# Minibinder design against an alphaproteobacterial putative pre-16S rRNA nuclease

Target sequence: MSIVALEDLPGHMPKGTTLAGLDLGTKTIGVAISDLGLTLASPRGVIRRAKFSKDADALLKLLAEQQVSGIVIGLPINMDGSQGPRAQATRAFVRNMEPLTELPFAFWDERLSTVAAERALIGMDVSRARRAERIDAAAAAFILQGALDRLSSL

Starting binder: DDEEFEKFDRLIAVLLEIKHNIYHAERILEEGASKAKAEKLRDEMREVLAKMDGSVPKELREYYEELLRQIEAYIRSQ

Co-folded model of the target and the binder:
Amino acid sequence: MSIVALEDLPGHMPKGTTLAGLDLGTKTIGVAISDLGLTLASPRGVIRRAKFSKDADALLKLLAEQQVSGIVIGLPINMDGSQGPRAQATRAFVRNMEPLTELPFAFWDERLSTVAAERALIGMDVSRARRAERIDAAAAAFILQGALDRLSSL
Amino acid sequence: DDEEFEKFDRLIAVLLEIKHNIYHAERILEEGASKAKAEKLRDEMREVLAKMDGSVPKELREYYEELLRQIEAYIRSQ
Repeated sequence: MSIVALEDLPGHMPKGTTLAGLDLGTKTIGVAISDLGLTLASPRGVIRRAKFSKDADALLKLLAEQQVSGIVIGLPINMDGSQGPRAQATRAFVRNMEPLTELPFAFWDERLSTVAAERALIGMDVSRARRAERIDAAAAAFILQGALDRLSSL
Repeated sequence: DDEEFEKFDRLIAVLLEIKHNIYHAERILEEGASKAKAEKLRDEMREVLAKMDGSVPKELREYYEELLRQIEAYIRSQ
């Protein structure tokens, strides 16, 4: 497994495969999947976190079912460019995944996230666990969409 | 329930399309593009605009409409 620059990610992907987007939270991993054209992201669901080995197994099984050959994961850098505990946890998660998969990872700088995702989340009254999971999956889709848009502009 | 989730899912899908089109509109306006590429984006932007309803934030819709007007002007200048 290798961590690659985002712009290098397509070169590691066989034709007819998709890209996944991940939003790493403390309780869940939000998952989104691209279309085959690598144009639009869609929310897929969440992995409910328990312990790393079970989380990794569930994630990799889901990604294989969706014919994923590359992973974009959000990197929550602070607006001033510093890396806080969330960014450090994200890097640690990717390091722990390294021996478990051949899938390449690329980070997406979450400072580039759109206001649209935040406004959708603010405008909703989150009162159920299933709605909360849809929000987490949607966040992953916005992360993935940002990366897809960047890739298509190169 | 299921209807509420479907409404949420549709809104998220539209918001993702809006994000996609805003990104590319901004790139065309900053960096330029072929007339054909700009015309394809204009058509895609019009399709998504027709899908928007009151659940899409007003400020986002207005910014999107402004970018569409700028793309239309860009096409005329080509």

All structures and statements about binding here come from computation, not experiment.

## The middle of the binder's first helix

Round 1 makes the binder replacements Asp1→Thr/Leu15→Tyr/His20→Leu/Leu60→Trp and ranks far worse than the starting design, which remains the reference. Leu15 originally rests against the target's Phe142, and His20 touches target Leu40 and hydrogen-bonds to target Asp149. The variant has no reliable placement on the target. Larger rings at 15 and 60 may crowd the interface, but no single replacement can be blamed.

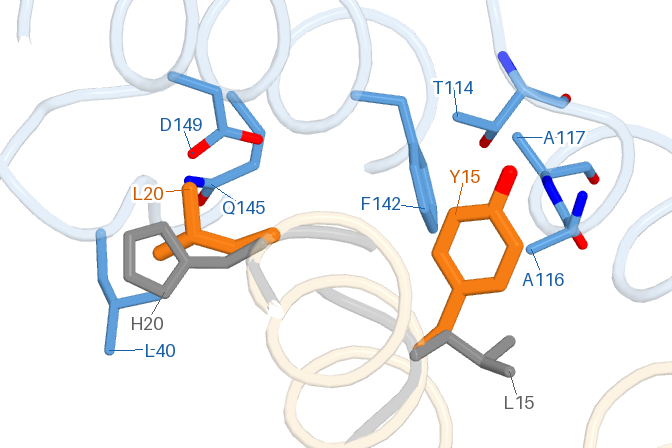
His20→Leu and Leu15→Tyr near target Leu40, Phe142 and Asp149, with the variant overlaid on the earlier pose, old side chains gray, new ones orange and target residues blue. In every panel, a dashed line is a polar contact in that particular model; the text follows the consensus of the predictions, so the two can differ.

Round 2, Phe5→Leu/His20→Arg/Val48→Thr/Glu59→Asp, ranks better and becomes the reference. Leu5 keeps the target's Arg130 and Arg134 but lets go of Arg131, while Arg20 keeps target Leu40 without the hydrogen bond to Asp149. Positions 48 and 59 make no lasting contact. New salt bridges join binder Asp2 to target Arg130 and binder Lys19 to target Asp149, and Lys19 also reaches target Glu118. These charge pairings may explain the gain, though no replacement is isolated.

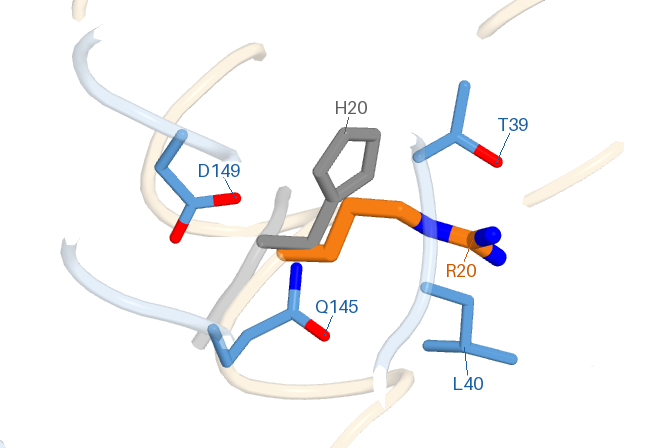
His20→Arg beside target Leu40, Gln145 and Asp149.

In round 3, Lys19→Phe makes predicted binding much weaker. The binder's lysine lies along the target's Glu118, Phe142 and Gln145 and pairs with Asp149. Phenylalanine keeps Glu118 and Phe142 and adds Thr114, but loses the other partners, and binder Leu15 and Leu60 leave target Ala117. A rigid, uncharged ring seems a poor substitute for a flexible cation between acidic residues.

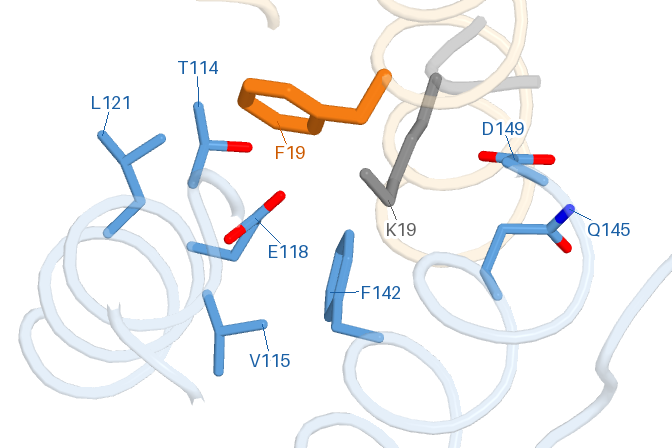
Lys19→Phe among target Thr114, Glu118, Phe142 and Asp149.

Round 4 tries Lys19→Trp, which also ranks far worse. Tryptophan touches only the target's Thr114, and binder Leu15, Pro57 and Leu60 lose their contacts around target Ala117 and Ala120. Both aromatics therefore disturb neighboring packing, suggesting that bulk matters as well as the missing charge.

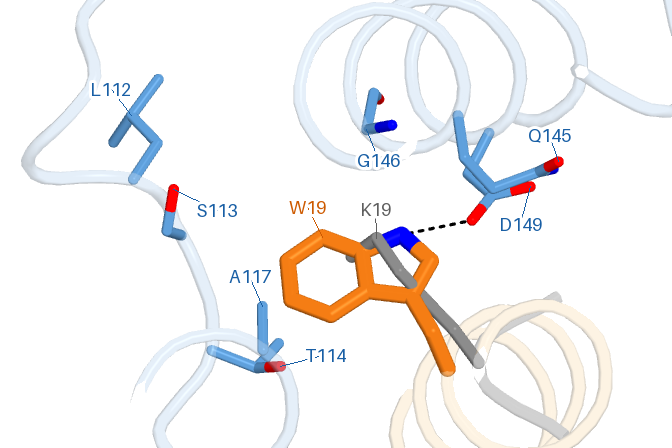
Lys19→Trp near target Thr114, Ala117, Gln145 and Asp149.

With Phe8→Tyr/Lys19→His/Arg20→Ser/Arg27→Leu, round 5 ranks worse. The binder's Phe8 sits among target Met124, Arg131, Arg134 and Ile135, whereas tyrosine retains only Arg134. His19 keeps only target Phe142. Binder Ser20 and His24 now hydrogen-bond to target Asp149, and Leu27 reaches target Ser153, but these additions apparently do not make up for the thinner packing at 8 and 19.

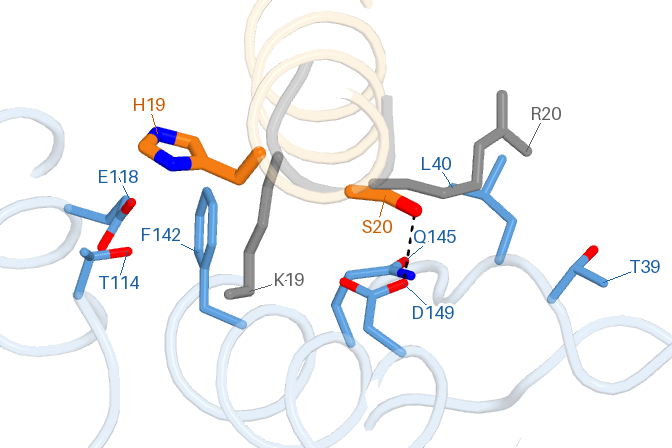
Lys19→His and Arg20→Ser near target Leu40, Glu118, Phe142 and Asp149.

Round 6 combines Leu15→Arg/Leu16→Met/Lys19→Arg, and predicted binding is much weaker. In the reference, Leu15 covers the target's Ala117, and Leu16 fits against its Ala141, Phe142 and Gln145. The variant has no dependable pose, even with a positive charge retained at 19. Forcing a charge into the nonpolar site at 15 is one plausible cause.

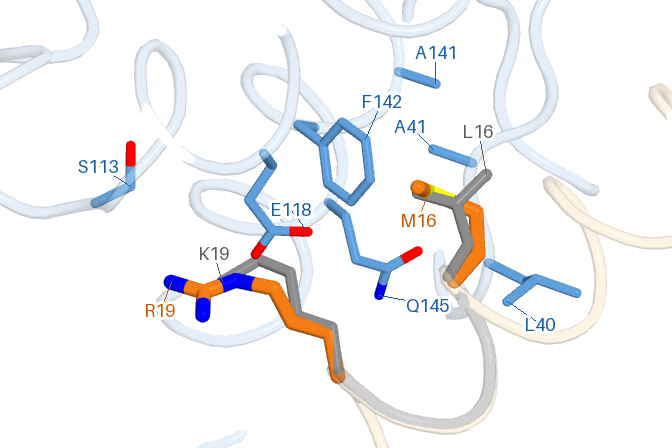
Lys19→Arg and Leu16→Met near target Glu118, Ala141, Phe142 and Gln145.

## Around the target's Leu40

Round 7, Asp1→Ser/Glu17→Lys/Arg20→His/Ile22→Val, ranks about the same, and the reference stays. Lys17 touches the target's Leu40 as glutamate does, presumably through its carbon chain, while Ser1 and Val22 have no persistent partner. His20 restores the hydrogen bond to target Asp149 as binder Lys19 loses its salt bridge there. One interaction may be standing in for the other, so that bridge does not look indispensable.

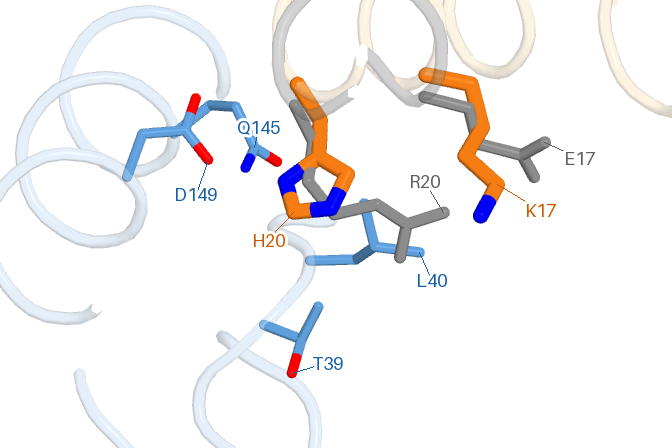
Arg20→His and Glu17→Lys beside target Leu40, Gln145 and Asp149.

## The length of the first helix and the helices behind it

Phe8→Ile/Leu15→Val/Tyr23→His/Arg27→Tyr, in round 8, is expected to hurt binding badly. Ile8 keeps only the target's Arg131, and Val15 trades target Ala117 for Phe142. His23 bonds to the backbone of target Asp149 in place of tyrosine's bond to Ser153, which Tyr27 now touches. The salt bridge from binder Asp2 also disappears. The shorter, beta-branched side chains at 8 and 15 may fill their sites poorly, but neither is tested alone.

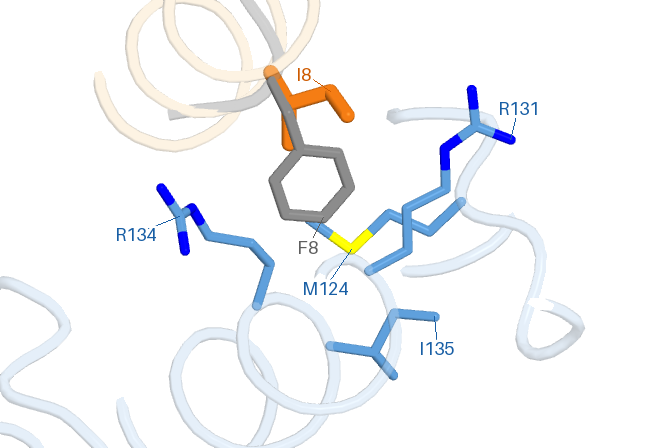
Phe8→Ile among target Met124, Arg131, Arg134 and Ile135.

Round 9 makes the single replacement Gln70→Gly, leaves the ranking essentially unchanged and is not kept. Neither residue, on the binder's third helix, contacts the target. Elsewhere, binder Leu15 gains target Ala120 and binder Arg27 gains target Ser153, while binder Lys19 loses target Glu118, with no evident net effect.

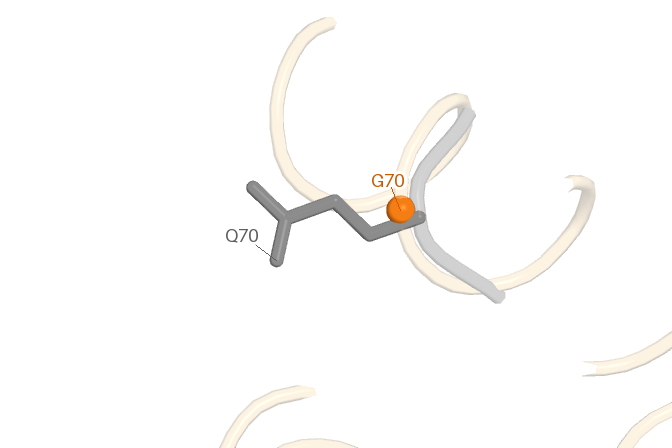
Gln70→Gly, with no target residue near enough to be drawn.

Leu16→Pro ranks far worse in round 10. Leucine packs against the target's Ala141, Phe142 and Gln145, and with proline the complex has no trustworthy arrangement. Proline offers less nonpolar surface and cannot donate a backbone hydrogen bond, so it probably both empties the site and distorts the binder's main contact helix.

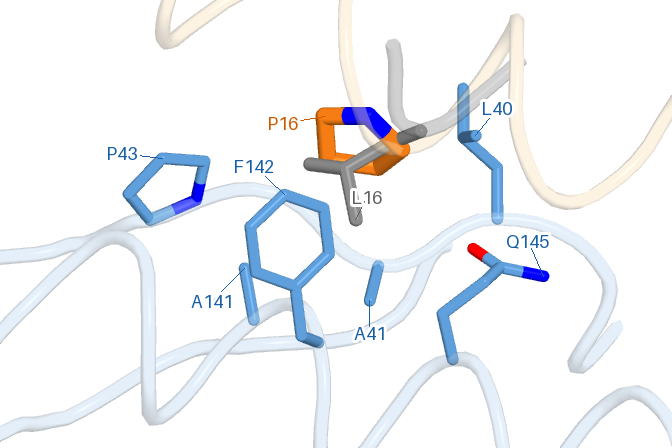
Leu16→Pro facing target Ala141, Phe142 and Gln145.

In round 11, Phe8→Lys/Tyr23→Arg/Arg27→Asn gives much weaker predicted binding. The reference's Tyr23 lies on the target's Asp149 and hydrogen-bonds to its Ser153, but the variant's placement is too uncertain to compare contacts. Lysine at 8 would bring a positive charge to a greasy site flanked by target arginines, a likely mismatch, although losing the ring at 23 may contribute.

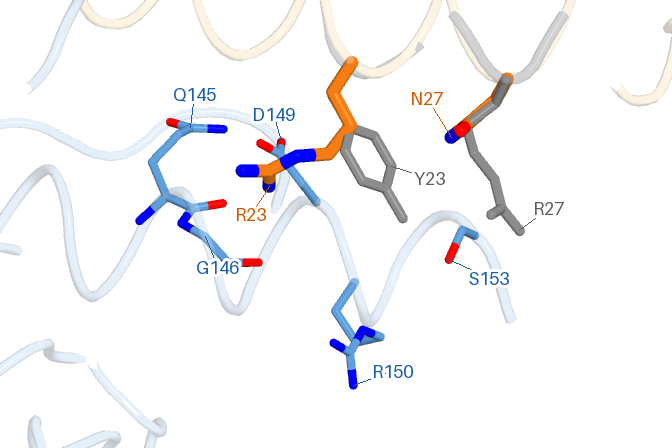
Tyr23→Arg and Arg27→Asn near target Asp149, Arg150 and Ser153, with the variant overlaid on the earlier pose.

Round 12, Glu17→Lys/Glu44→Leu/Gln70→Gly, ranks better and is carried forward as the reference. Lys17 still touches the target's Leu40, and positions 44 and 70 remain off the interface. Binder Arg27 gains target Ser153 and binder Lys19 loses target Glu118, but both shifts also occur in round 9 without benefit. The contacts thus leave the gain unexplained. Only Glu44→Leu is new to this round, yet the combination could be responsible.

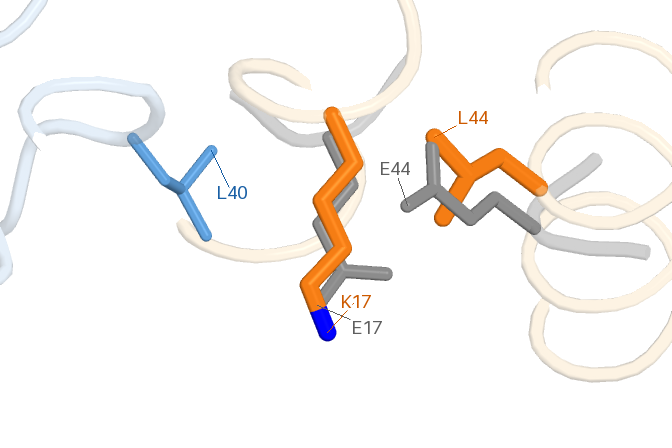
Glu17→Lys and Glu44→Leu, shown with target Leu40.

Round 13 introduces Leu5→Lys/Phe8→Tyr/Tyr23→Gly/Arg27→Asn, and the design ranks far worse. No convincing pose emerges. The replacements affect both ends of the contact helix: Leu5 and Phe8 pack around the target's Arg134, and Tyr23 and Arg27 meet its Ser153. Added polarity at one end and the loss of a whole side chain at the other could each be costly.

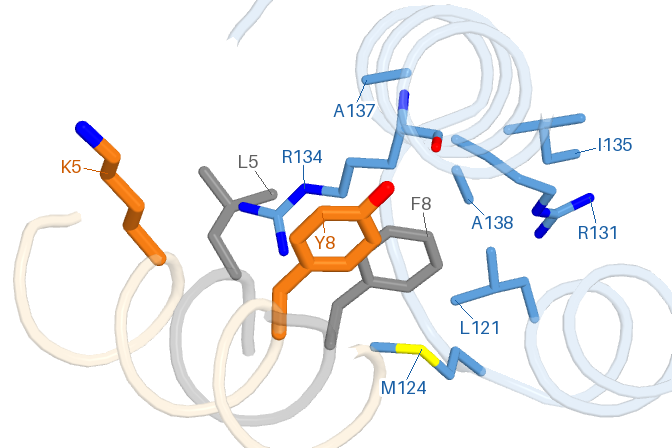
Phe8→Tyr and Leu5→Lys near target Met124, Arg131, Arg134 and Ile135.

With Tyr64→His alone in round 14, predicted binding is stronger, and this design becomes the reference. Neither side chain holds a contact with the target. Binder Lys19 regains target Glu118 and binder His24 reaches target Leu154, while hydrogen bonds to target Ser152 and Ser153 disappear, as does the contact from binder Arg27. The effect is presumably indirect, perhaps through how the binder's helices settle together, and the contacts do not clearly account for it.

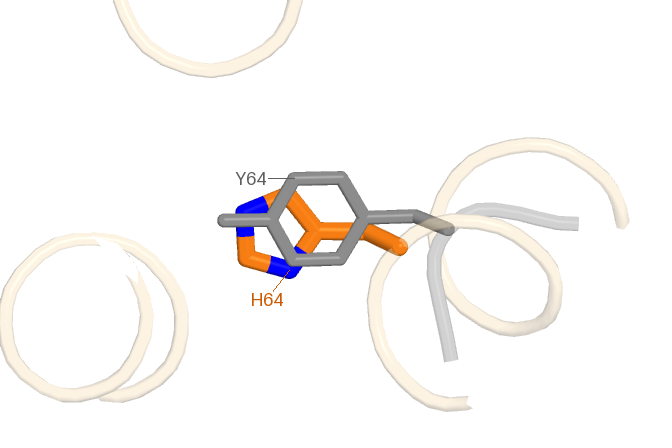
Tyr64→His, with no target residue close enough to be shown.

## The start and middle of the first helix

Round 15, Asp2→Met/Ile12→Val/Leu16→Gly, ranks far worse. The resulting pose is unreliable. Methionine cannot form Asp2's salt bridge with the target's Arg130, and valine shortens the side chain that meets target Pro43 and Ala138. Glycine removes the packing at 16 and favors a helix less than leucine does. This agrees with round 10, though the individual costs are unknown.

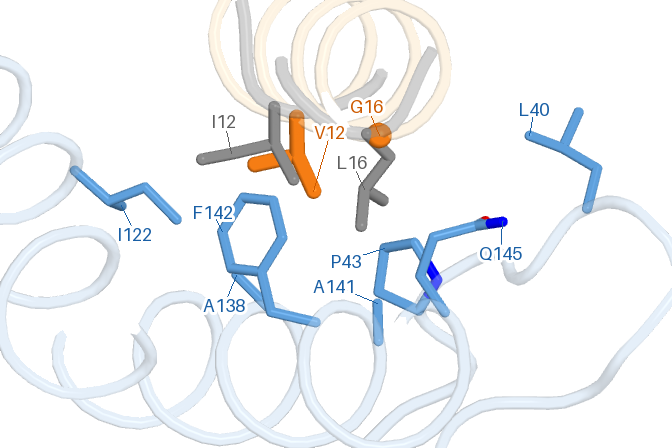
Ile12→Val and Leu16→Gly facing target Pro43, Ala138, Ala141 and Phe142.

Phe8→Leu, in round 16, leaves predicted binding about level, so the reference is retained. Leucine keeps phenylalanine's contacts with the target's Met124, Arg134 and Ile135 and adds Arg131. Binder Ile12 and Leu15 gain target Leu121, while a few other contacts lapse. The site apparently does not require an aromatic ring.

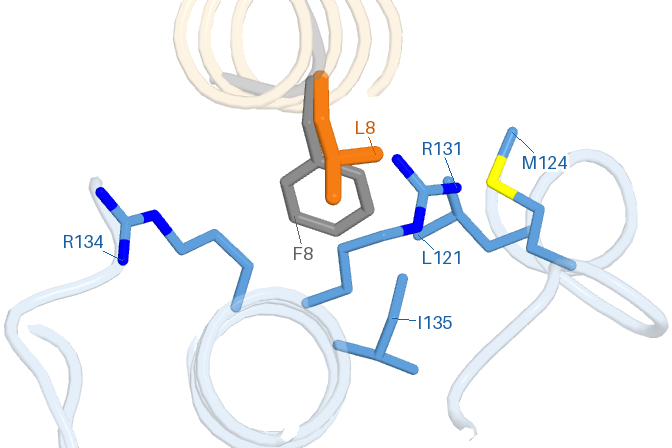
Phe8→Leu among target Leu121, Met124, Arg131, Arg134 and Ile135.

In round 17, Phe8→Ala ranks far worse. Alanine touches only the target's Met124, leaving Arg134 and Ile135 uncovered, and binder Leu15 loses target Ala117. New contacts from binder Leu11 and Ile12 evidently do not compensate. Together with round 16, this suggests that position 8 needs enough nonpolar volume to span its site.

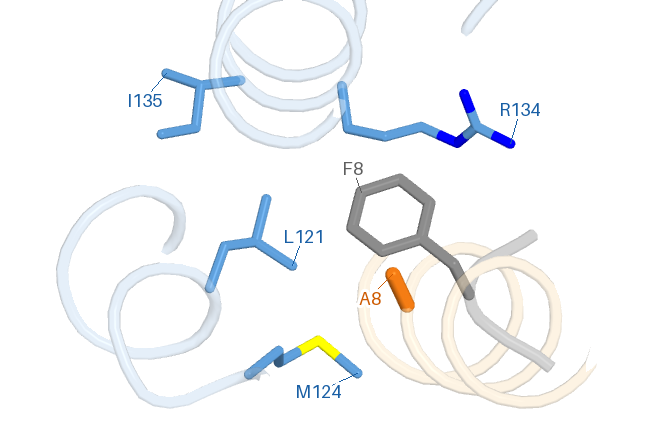
Phe8→Ala among target Leu121, Met124, Arg134 and Ile135.

## What the target asks of a binder

The best design is that of round 14, which ranks far better than the start and has a confidently predicted interface. It carries Phe5→Leu/Glu17→Lys/His20→Arg/Glu44→Leu/Val48→Thr/Glu59→Asp/Tyr64→His/Gln70→Gly.

Final binder: DDEELEKFDRLIAVLLKIKRNIYHAERILEEGASKAKAEKLRDLMRETLAKMDGSVPKDLREYHEELLRGIEAYIRSQ

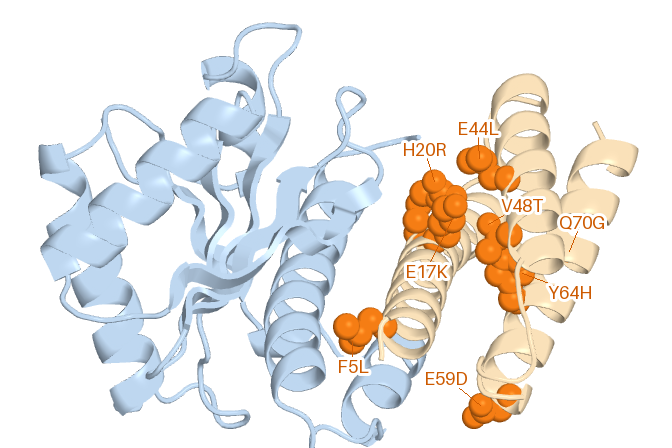
The whole final complex, with the target pale blue, the binder pale orange and side chains that differ from the start as orange spheres.

The predictions favor an unbroken helix with a nonpolar stripe at binder positions 8, 12, 15 and 16. Position 8 suits phenylalanine or leucine against the target's Met124, Arg134 and Ile135. Ile12 meets target Pro43 and Ala138, and leucines at 15 and 16 cover target Ala117, Ala141 and Phe142, although 12 and 15 are only varied alongside other positions.

Around this stripe, the favored design matches the target's charges. Binder Asp2 and Asp9 pair with target Arg130 and Arg134, with binder Leu5 packed alongside. A slender, positive lysine at 19 suits the stretch between target Glu118 and Asp149. Binder Tyr23, His24, Lys37 and Leu41 hold the target's tail from Asp149 to Leu154, and binder Leu60 adds packing on target Ala117.

The clearest things to avoid are alanine at 8, proline at 16 and large aromatics at 19. Combined replacements also caution, less firmly, against polar or beta-branched residues at 8, bulk or charge at 15, and glycine at 16 or 23. Positions away from the target still deserve attention, since histidine at 64 is expected to help binding without a direct contact.